# Helical Minibinders for a DNA Polymerase from Microcystis aeruginosa

The target is a DNA-directed DNA polymerase from Microcystis aeruginosa, possibly a single domain of it.

Target sequence: MAFCQRGSPVIPNLAQSAFQMADSLRTGDAASTIEICRGLIQRNIHPLEILGALVAQCERWLKVRAALDAGKADRNEIAAFAGIANPNQIYYLSQEVASLEFKHLSGFLVALHDLQHQCKRGLERERLPLKLAVLASFRGS

Starting binder sequence: MDDSTSAFELIAKAIELLRAAAWRLATPEYDDDTGRLLGAYEPLADAYASGAPRSDFRDAYRRLRAVFREFDRRYWR

Predicted structure:
């Protein structure tokens, strides 16, 4: 609401858009990945902020996947391990990673960090949506 | 590294180390150091995913930790 009253275009909540984009990456939805990422870039959100938000979500998935692989079942324990304030999120995160392997999620994390590096070395911001869409396509079915 | 620390706890620490170092190395003056960091992380993640012997996992963690300590000493202190 505050952004609507400052004479500038409404800027979407980065955290909310990052959750939606990360979900499209997880499910292999390259088209949604491109659309969301392009929208953020058109609103002048810095590529490093976009990637930082995706890294944060991927870390949550990876930590939850690791906890499940280790046989942990207590939501409070998993939430503390993953740095998640609300243990109720563990139910949803567990479902989201249920069909994903730790190695695959780790590969996502590595790719996102590599894209951060590419952006700092001059990757044109307009190319980030396609780079992320390629990453989503490796998950797609 | 503490021999009582589980592989689960070590992988969590590795993920935190990766993010902390990668964020700080994400400036132009840290050319190629990101590749060294990711190259140290990947063997550790592979060891965790494959259920490697604890000694191999611990050795991979120590290598990642050494890379982090080098960057901390060189860039961030």
């Amino acid at each position: 609401m505050a952004f609507c009253q400052r004479g500038s275009p409404v800027i979407p909540n980065l955290a909310q858009s990052a959750f939606q984009m990360a979900d499209s990456l997880r499910t292999g939805d390259a088209a949604s990945t491109i659309e969301i990422c392009r929208g953020l870039i058109q609103r002048n959100i810095h590529p490093l902020e976009i990637l930082g938000a995706l890294v944060a979500q991927c870390e949550r998935w990876l930590k939850v996947r690791a906890a499940l692989d280790a046989g942990k079942a207590d939501r409070n324990e998993i939430a503390a391990f993953a740095g998640i304030a609300n243990p109720n999120q563990i139910y949803y995160l567990s479902q989201e990673v249920a069909s994903l392997e730790f190695k695959h999620l780790s590969g996502f994390l590595v790719a996102l960090h590599d894209l951060q590096h590419q952006c700092k070395r001059g990757l044109e911001r307009e190319r980030l949506p396609l780079k992320l869409a390629v990453l989503a396509s490796f998950r797609g079915s | 590294m503490d021999d009582s620390t589980s592989a689960f706890e070590l992988i969590a620490k590795a993920i935190e180390l990766l993010r902390a170092a990668a964020w700080r190395l994400a400036t132009p003056e840290y050319d190629d150091d990101t590749g060294r960091l990711l190259g140290a992380y990947e063997p550790l993640a592979d060891a965790y995913a494959s259920g490697a012997p604890r000694s191999d996992f611990r050795d991979a963690y120590r290598r990642l930790r050494a890379v982090f300590r080098e960057f901390d000493r060189r860039y961030w202190r």

Every structure and outcome described here comes from computation, not from a laboratory assay.

## 1. R19Y, T27E and P28E

With R19Y, T27E and P28E together, the design ranks far lower than the starting binder, which remains the running best. Binder Arg19, in the first helix, originally forms a salt bridge with target Glu59, an interaction that a neutral tyrosine cannot supply. In the loop that follows, Thr27 only grazes target Lys120, and Pro28 has no consistent partner. The variant cannot be placed reliably on the target, so its contacts are unknown. Losing the salt bridge or disturbing the loop could each do harm, but the three effects cannot be separated.

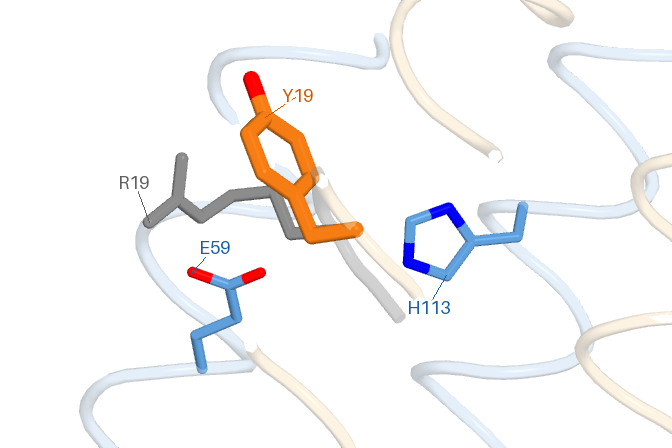
R19Y overlaid on the earlier pose, with the old side chain in gray, the new one in orange and target Glu59 and His113 in blue. Here and below, any dashes link polar atoms that lie close in one sampled model; some don't hold up in repeat predictions, and the text doesn't count them.

## 2. T27A

Predicted affinity decreases with T27A, and the running best stands. Binder Thr27 makes only marginal contact with target Lys120, yet the alanine variant has no dependable binding pose. So small a contact does not explain the loss. Threonine's hydroxyl and branched shape may help organize the loop between the binder's first two helices.

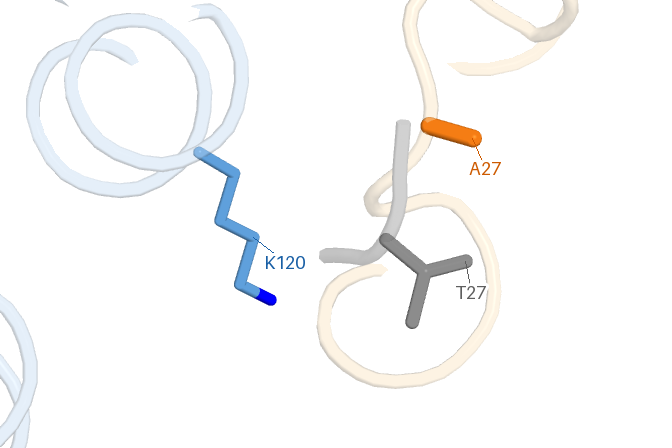
T27A beside target Lys120.

## 3. F8L

The F8L design ranks higher and becomes the running best. Near the start of the binder's first helix, Phe8 lies against target Ala66, Ala67, Ala70, Lys72 and Phe81, and leucine reaches the same residues. Three methyl groups and an aromatic ring make this a largely nonpolar patch, which either side chain can cover.

The contacts change elsewhere. Binder Ile15 gains target Leu109, and the backbones of binder Leu25 and Asp31 form hydrogen bonds to target Lys120 and His117, respectively, while binder Ala22 eases away from target His113. The smaller side chain may let the whole binder settle a little better.

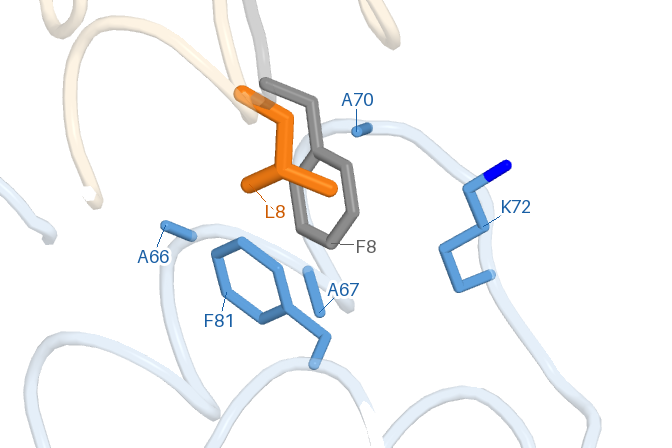
F8L among target Ala66, Ala67, Ala70, Lys72 and Phe81.

## 4. Y48E

Y48E lowers predicted affinity and is not kept. Tyr48, in the binder's second helix, rests on target Ala66 and Phe102 and hydrogen-bonds to the Ala66 backbone. Glutamate still touches Phe102 but loses both interactions with Ala66, and it brings a negative charge close to target Asp69. Repulsion between the carboxylates, together with the loss of the ring, is a likely cause. Binder Ile11 picks up Ala66, but binder Asp31 loses its backbone bond to target His117 and binder Glu42 leaves target Val110.

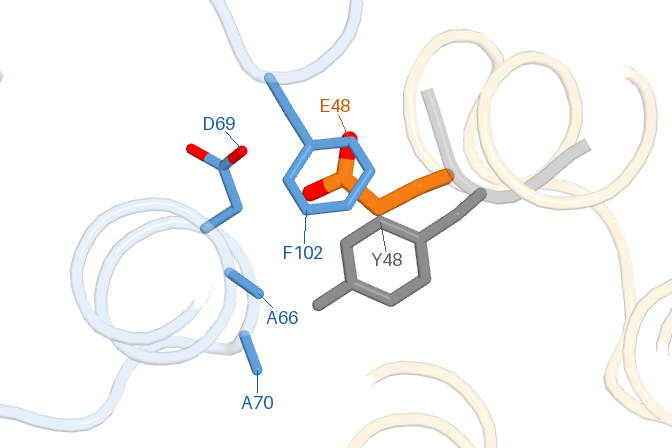
Y48E with target Ala66, Asp69, Ala70 and Phe102.

## 5. L8M

L8M leaves the ranking essentially unchanged, so the running best keeps leucine. Methionine meets the same target residues: Ala66, Ala67, Ala70, Lys72 and Phe81. Farther off, binder Ala26 gains contact with target Lys120, and binder Asp31 loses its backbone bond to target His117. The patch appears to accept a medium-sized nonpolar side chain, branched or not.

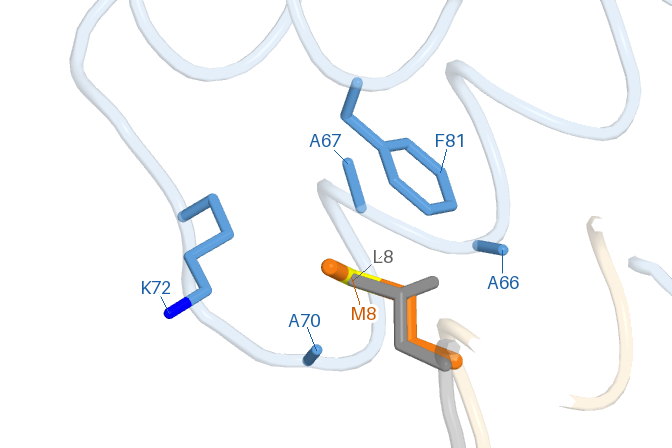
L8M facing target Ala66, Ala67, Ala70, Lys72 and Phe81.

## 6. Y41Q

Predicted affinity decreases sharply with Y41Q, and the replacement is dropped. Tyr41, in the binder's second helix, does two jobs: it hydrogen-bonds to target Ser106 and covers target Val110. The glutamine variant yields no trustworthy arrangement of the complex. Glutamine can also make hydrogen bonds, so the result suggests that the tyrosine's reach, rigidity or broad nonpolar face matters as well.

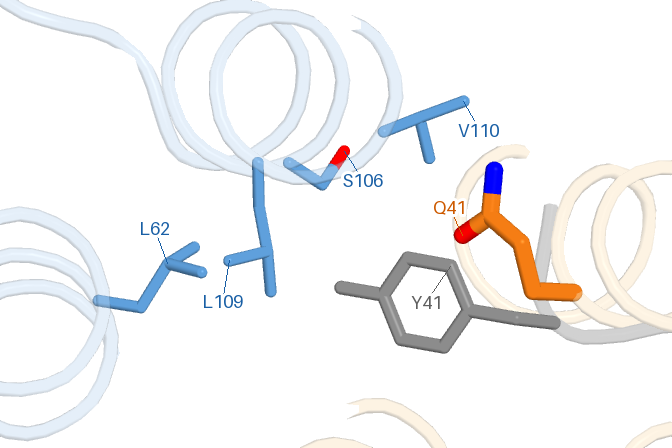
Y41Q near target Leu62, Ser106, Leu109 and Val110.

## 7. A22P

The A22P design falls far below the running best, which is retained. Binder Ala22 sits late in the first helix and lightly brushes target His113 and Gln116. With proline, the binder's position on the target becomes uncertain. Proline lacks the amide hydrogen needed for helical hydrogen bonding, so it probably distorts the helix and displaces the loop beyond it.

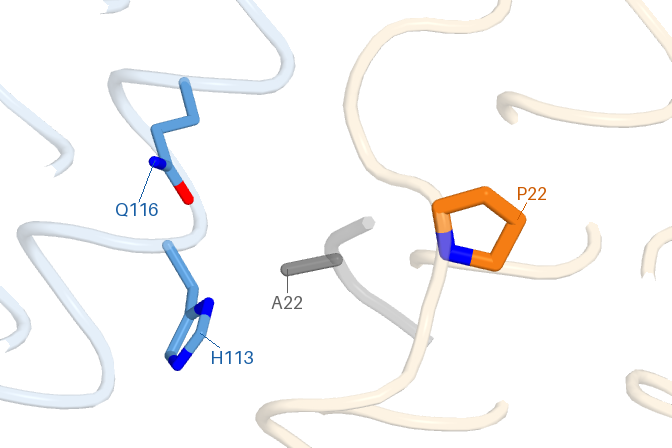
A22P overlaid on the earlier pose, next to target His113 and Gln116.

## 8. A22S, T34N and R77Q

Combining A22S, T34N and R77Q increases predicted affinity, and all three are carried forward. Where binder Ala22 only skimmed target His113 and Gln116, Ser22 makes a backbone hydrogen bond to target Lys120. In the second helix, Asn34 keeps the contact that Thr34 had with target His117, though not its hydrogen bond. Neither arginine nor glutamine at the binder's C-terminal position 77 engages the target consistently.

Binder Leu25 and Asp31 lose their backbone bonds to target Lys120 and His117, and binder Leu38 loses touch with target His113. This mixed exchange gives no clear reason for the gain, and no single replacement can take the credit.

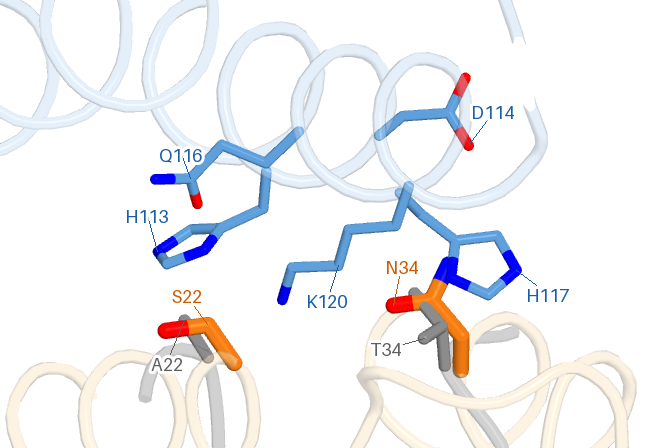
A22S and T34N with target His113, Asp114, Gln116, His117 and Lys120.

## 9. D33I

D33I moves the design higher in the ranking and joins the running best. Binder position 33, early in the second helix, has no lasting contact with the target as either aspartate or isoleucine, so the interface does not explain the result. The effect may be internal: Asp33 follows Asp31 and Asp32, and removing one of these neighboring charges could steady the helix.

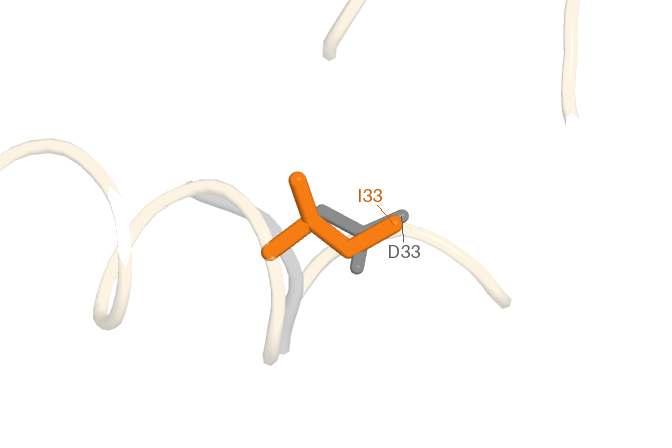
D33I, with no target residue near enough to be drawn.

## 10. L25T

Predicted affinity holds about level with L25T, and leucine stays. In the running best, binder Leu25 lies in the loop, at the fringe of target His117 and Lys120. The smaller, more polar threonine has no persistent contact with the target. Those glancing contacts seem to contribute little.

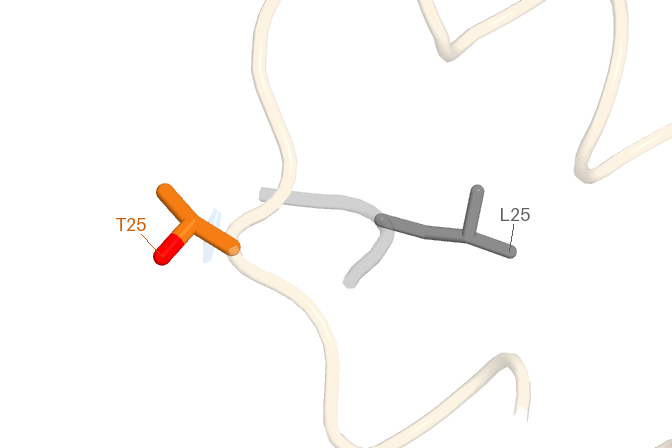
L25T with the earlier binder overlaid on the new pose and no target residue in range.

## 11. L8W, L38I and Y41E

The design carrying L8W, L38I and Y41E ranks much lower and is set aside. In the running best, binder Leu8 covers target Ala66, Ala67, Lys72 and Phe81, Leu38 leans on target Val110 and Asp114, and Tyr41 engages target Ser106 and Val110. No credible pose emerges for the variant. Tryptophan adds bulk, isoleucine moves a branch nearer the backbone, and glutamate swaps a ring for a charge. The earlier Y41Q result makes the loss of tyrosine a plausible cause, though the other two may contribute.

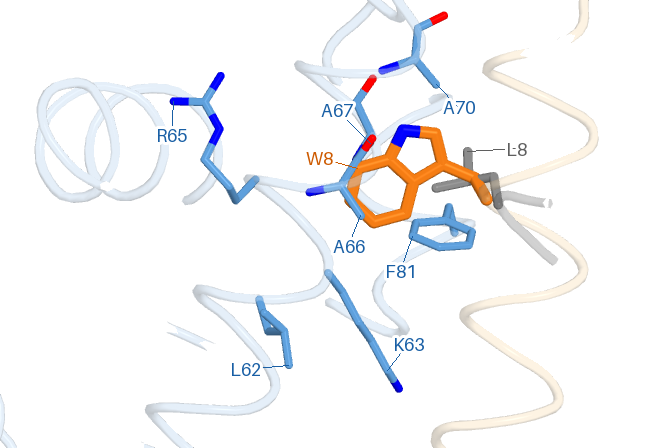
L8W overlaid on the earlier pose, among target Leu62, Lys63, Arg65, Ala66, Ala67, Ala70 and Phe81.

## 12. P28N

P28N brings a large decrease in predicted affinity, and the running best keeps proline. Binder Pro28 now rests against target Arg121, whereas asparagine finds no regular partner. Some distance away, binder Tyr41 also stops pressing against target Ser106. Proline restricts the backbone and offers a nonpolar ring to the long arginine side chain, so replacing it may both remove a contact and loosen the loop.

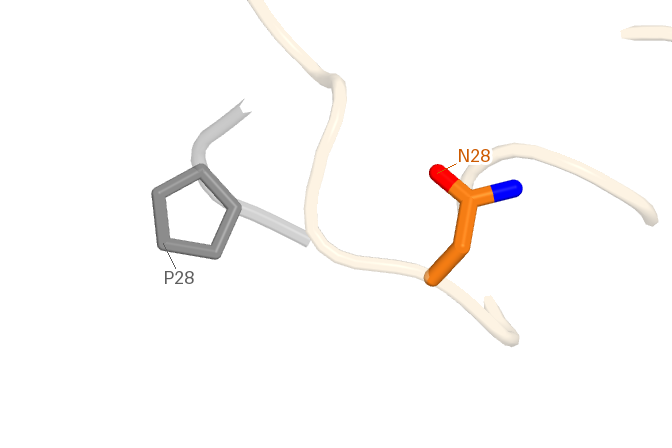
P28N with the earlier binder overlaid on the new pose and no target residue close enough to show.

## 13. Y48H

With Y48H the design ranks about the same, and tyrosine is retained. Histidine preserves binder Tyr48's contacts with target Ala66 and Phe102. It gives up the hydrogen bond to the Ala66 backbone but touches and hydrogen-bonds to target Asp69. Meanwhile binder Ala45 gains target Phe102, and binder Ile15 loses target Leu109. Set beside Y48E, this suggests that the site suits a ring bearing a hydrogen-bond donor, and that the acceptor can vary.

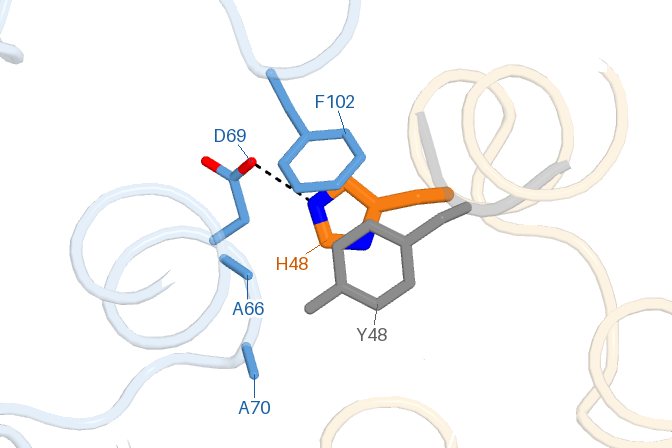
Y48H alongside target Ala66, Asp69, Ala70 and Phe102.

## 14. A45M

A45M decreases predicted affinity and goes no further. Binder Ala45, one helical turn from Tyr41, just reaches target Phe102 and Ser106, and methionine makes fuller contact with both. However, Tyr41 loses its hydrogen bond and close contact with Ser106, and binder Leu38 separates from target Asp114. The longer side chain probably acts as a wedge, gaining local contact at the expense of more valuable interactions along the second helix.

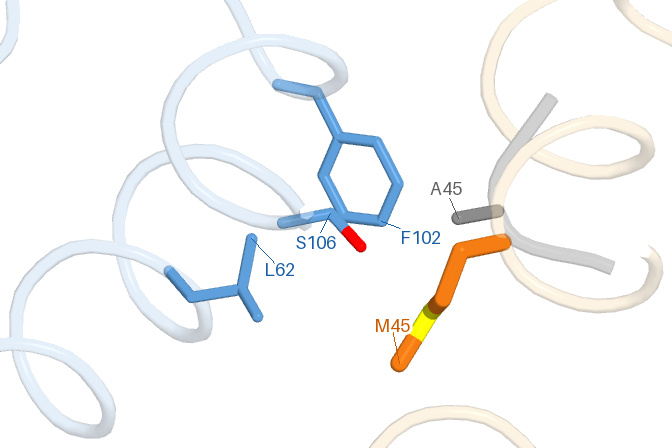
A45M with target Leu62, Phe102 and Ser106.

## 15. P28S

The P28S design ranks lower, leaving the running best as it is. Binder Pro28 sits firmly against target Arg121, which serine only brushes. The penalty is smaller than for asparagine, but both results fit the idea that this loop position benefits from proline's rigid, nonpolar ring.

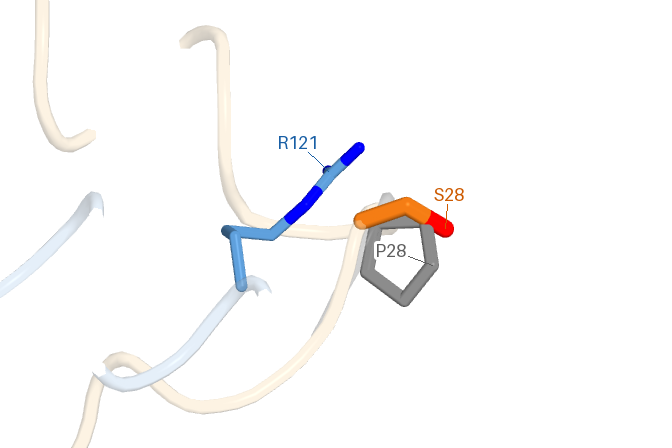
P28S next to target Arg121.

## 16. L8F

Restoring phenylalanine with L8F causes predicted affinity to decrease, so leucine remains. Binder Phe8 touches target Ala66, Ala67, Lys72 and Phe81, as leucine does, and adds Ala70. The wider contact brings no benefit, and the contacts alone do not show why. Leucine has now outranked phenylalanine in two sequence backgrounds, perhaps because a rigid ring fits this patch less comfortably.

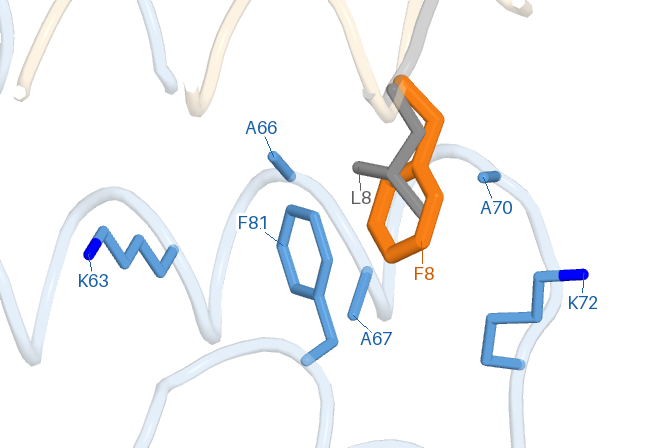
L8F among target Lys63, Ala66, Ala67, Ala70, Lys72 and Phe81.

## 17. L8Y, E9S and R19G

Together, L8Y, E9S and R19G put the design far lower in the ranking, and none is kept. Binder Tyr8 covers the same patch as leucine plus target Ala70, while position 9 stays at the edge of target Phe81 as either glutamate or serine. Gly19 loses the arginine's salt bridge with target Glu59 and makes only faint contact with Glu59 and His113.

In the binder's second helix, Asp31 takes over from Asn34 against target His117, and Leu38 loses target Val110 and Asp114. The missing salt bridge, glycine's tendency to weaken helices and the ring at position 8 are all possible causes.

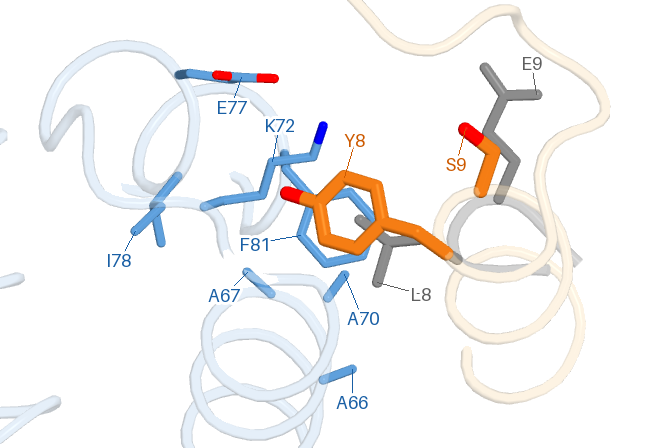
L8Y and E9S with target Ala66, Ala67, Ala70, Lys72, Glu77, Ile78 and Phe81.

## 18. A26T

Predicted affinity increases with A26T, which enters the running best. In the binder's loop, Ala26 lies against target Lys120, whereas Thr26 forms a backbone hydrogen bond to target Arg121. Because the bond involves the backbone, threonine may help by favoring a loop shape that meets the arginine well.

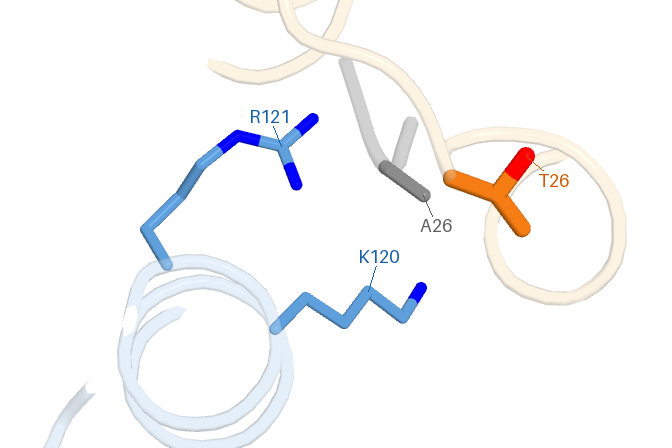
A26T near target Lys120 and Arg121.

## What the target wants from a binder

The best design overall carries F8L, A22S, A26T, D33I, T34N and R77Q. It ranks far higher than the starting binder, and its interface is predicted with confidence.

Final binder sequence: MDDSTSALELIAKAIELLRAASWRLTTPEYDDINGRLLGAYEPLADAYASGAPRSDFRDAYRRLRAVFREFDRRYWQ

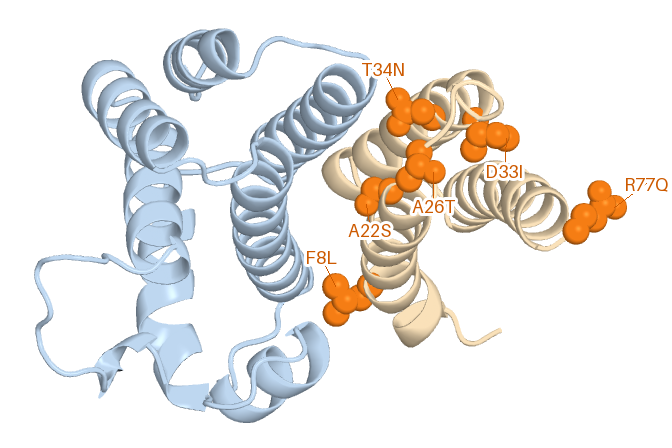
The final complex, with the target in pale blue, the binder in pale orange and the side chains that differ from the start as orange spheres.

Along the binder's first helix, the predictions favor a medium-sized aliphatic residue, leucine or methionine, at position 8, against target Ala66, Ala67 and Phe81. Binder Ile11, Ala12, Ile15 and Leu18 extend the nonpolar face, while Glu16 and Arg19 pair with target Lys63 and Glu59. These five neighbors of Arg19 are never varied, and Arg19 changes only in combinations, both of which rank far lower.

On the second helix, the predictions favor tyrosine at 41 for target Ser106 and Val110, a small residue at 45, and tyrosine or histidine at 48 beside target Ala66 and Phe102. Binder Leu38 and Glu42 also cover Val110, and Asp46 forms a salt bridge with target Lys103. Isoleucine is preferred to aspartate at 33, although it lies away from the interface.

Between the helices, the predictions favor a loop of Thr26, Thr27 and Pro28. In the final model, binder residues 22 and 25 make backbone hydrogen bonds to target Lys120, and residues 26 and 27 do so to target Arg121. Pro28 rests on that arginine, binder Asp31 forms a salt bridge with it, and Asp31 and Asn34 meet target His117.

The changes to avoid, by these predictions, are phenylalanine at binder position 8, proline at 22, a negative charge at 48 near target Asp69, added bulk at 45, and the loss of Thr27, Pro28 or Tyr41. More contact at one position does not ensure higher predicted affinity, since a side chain must also let the rest of the binder sit well.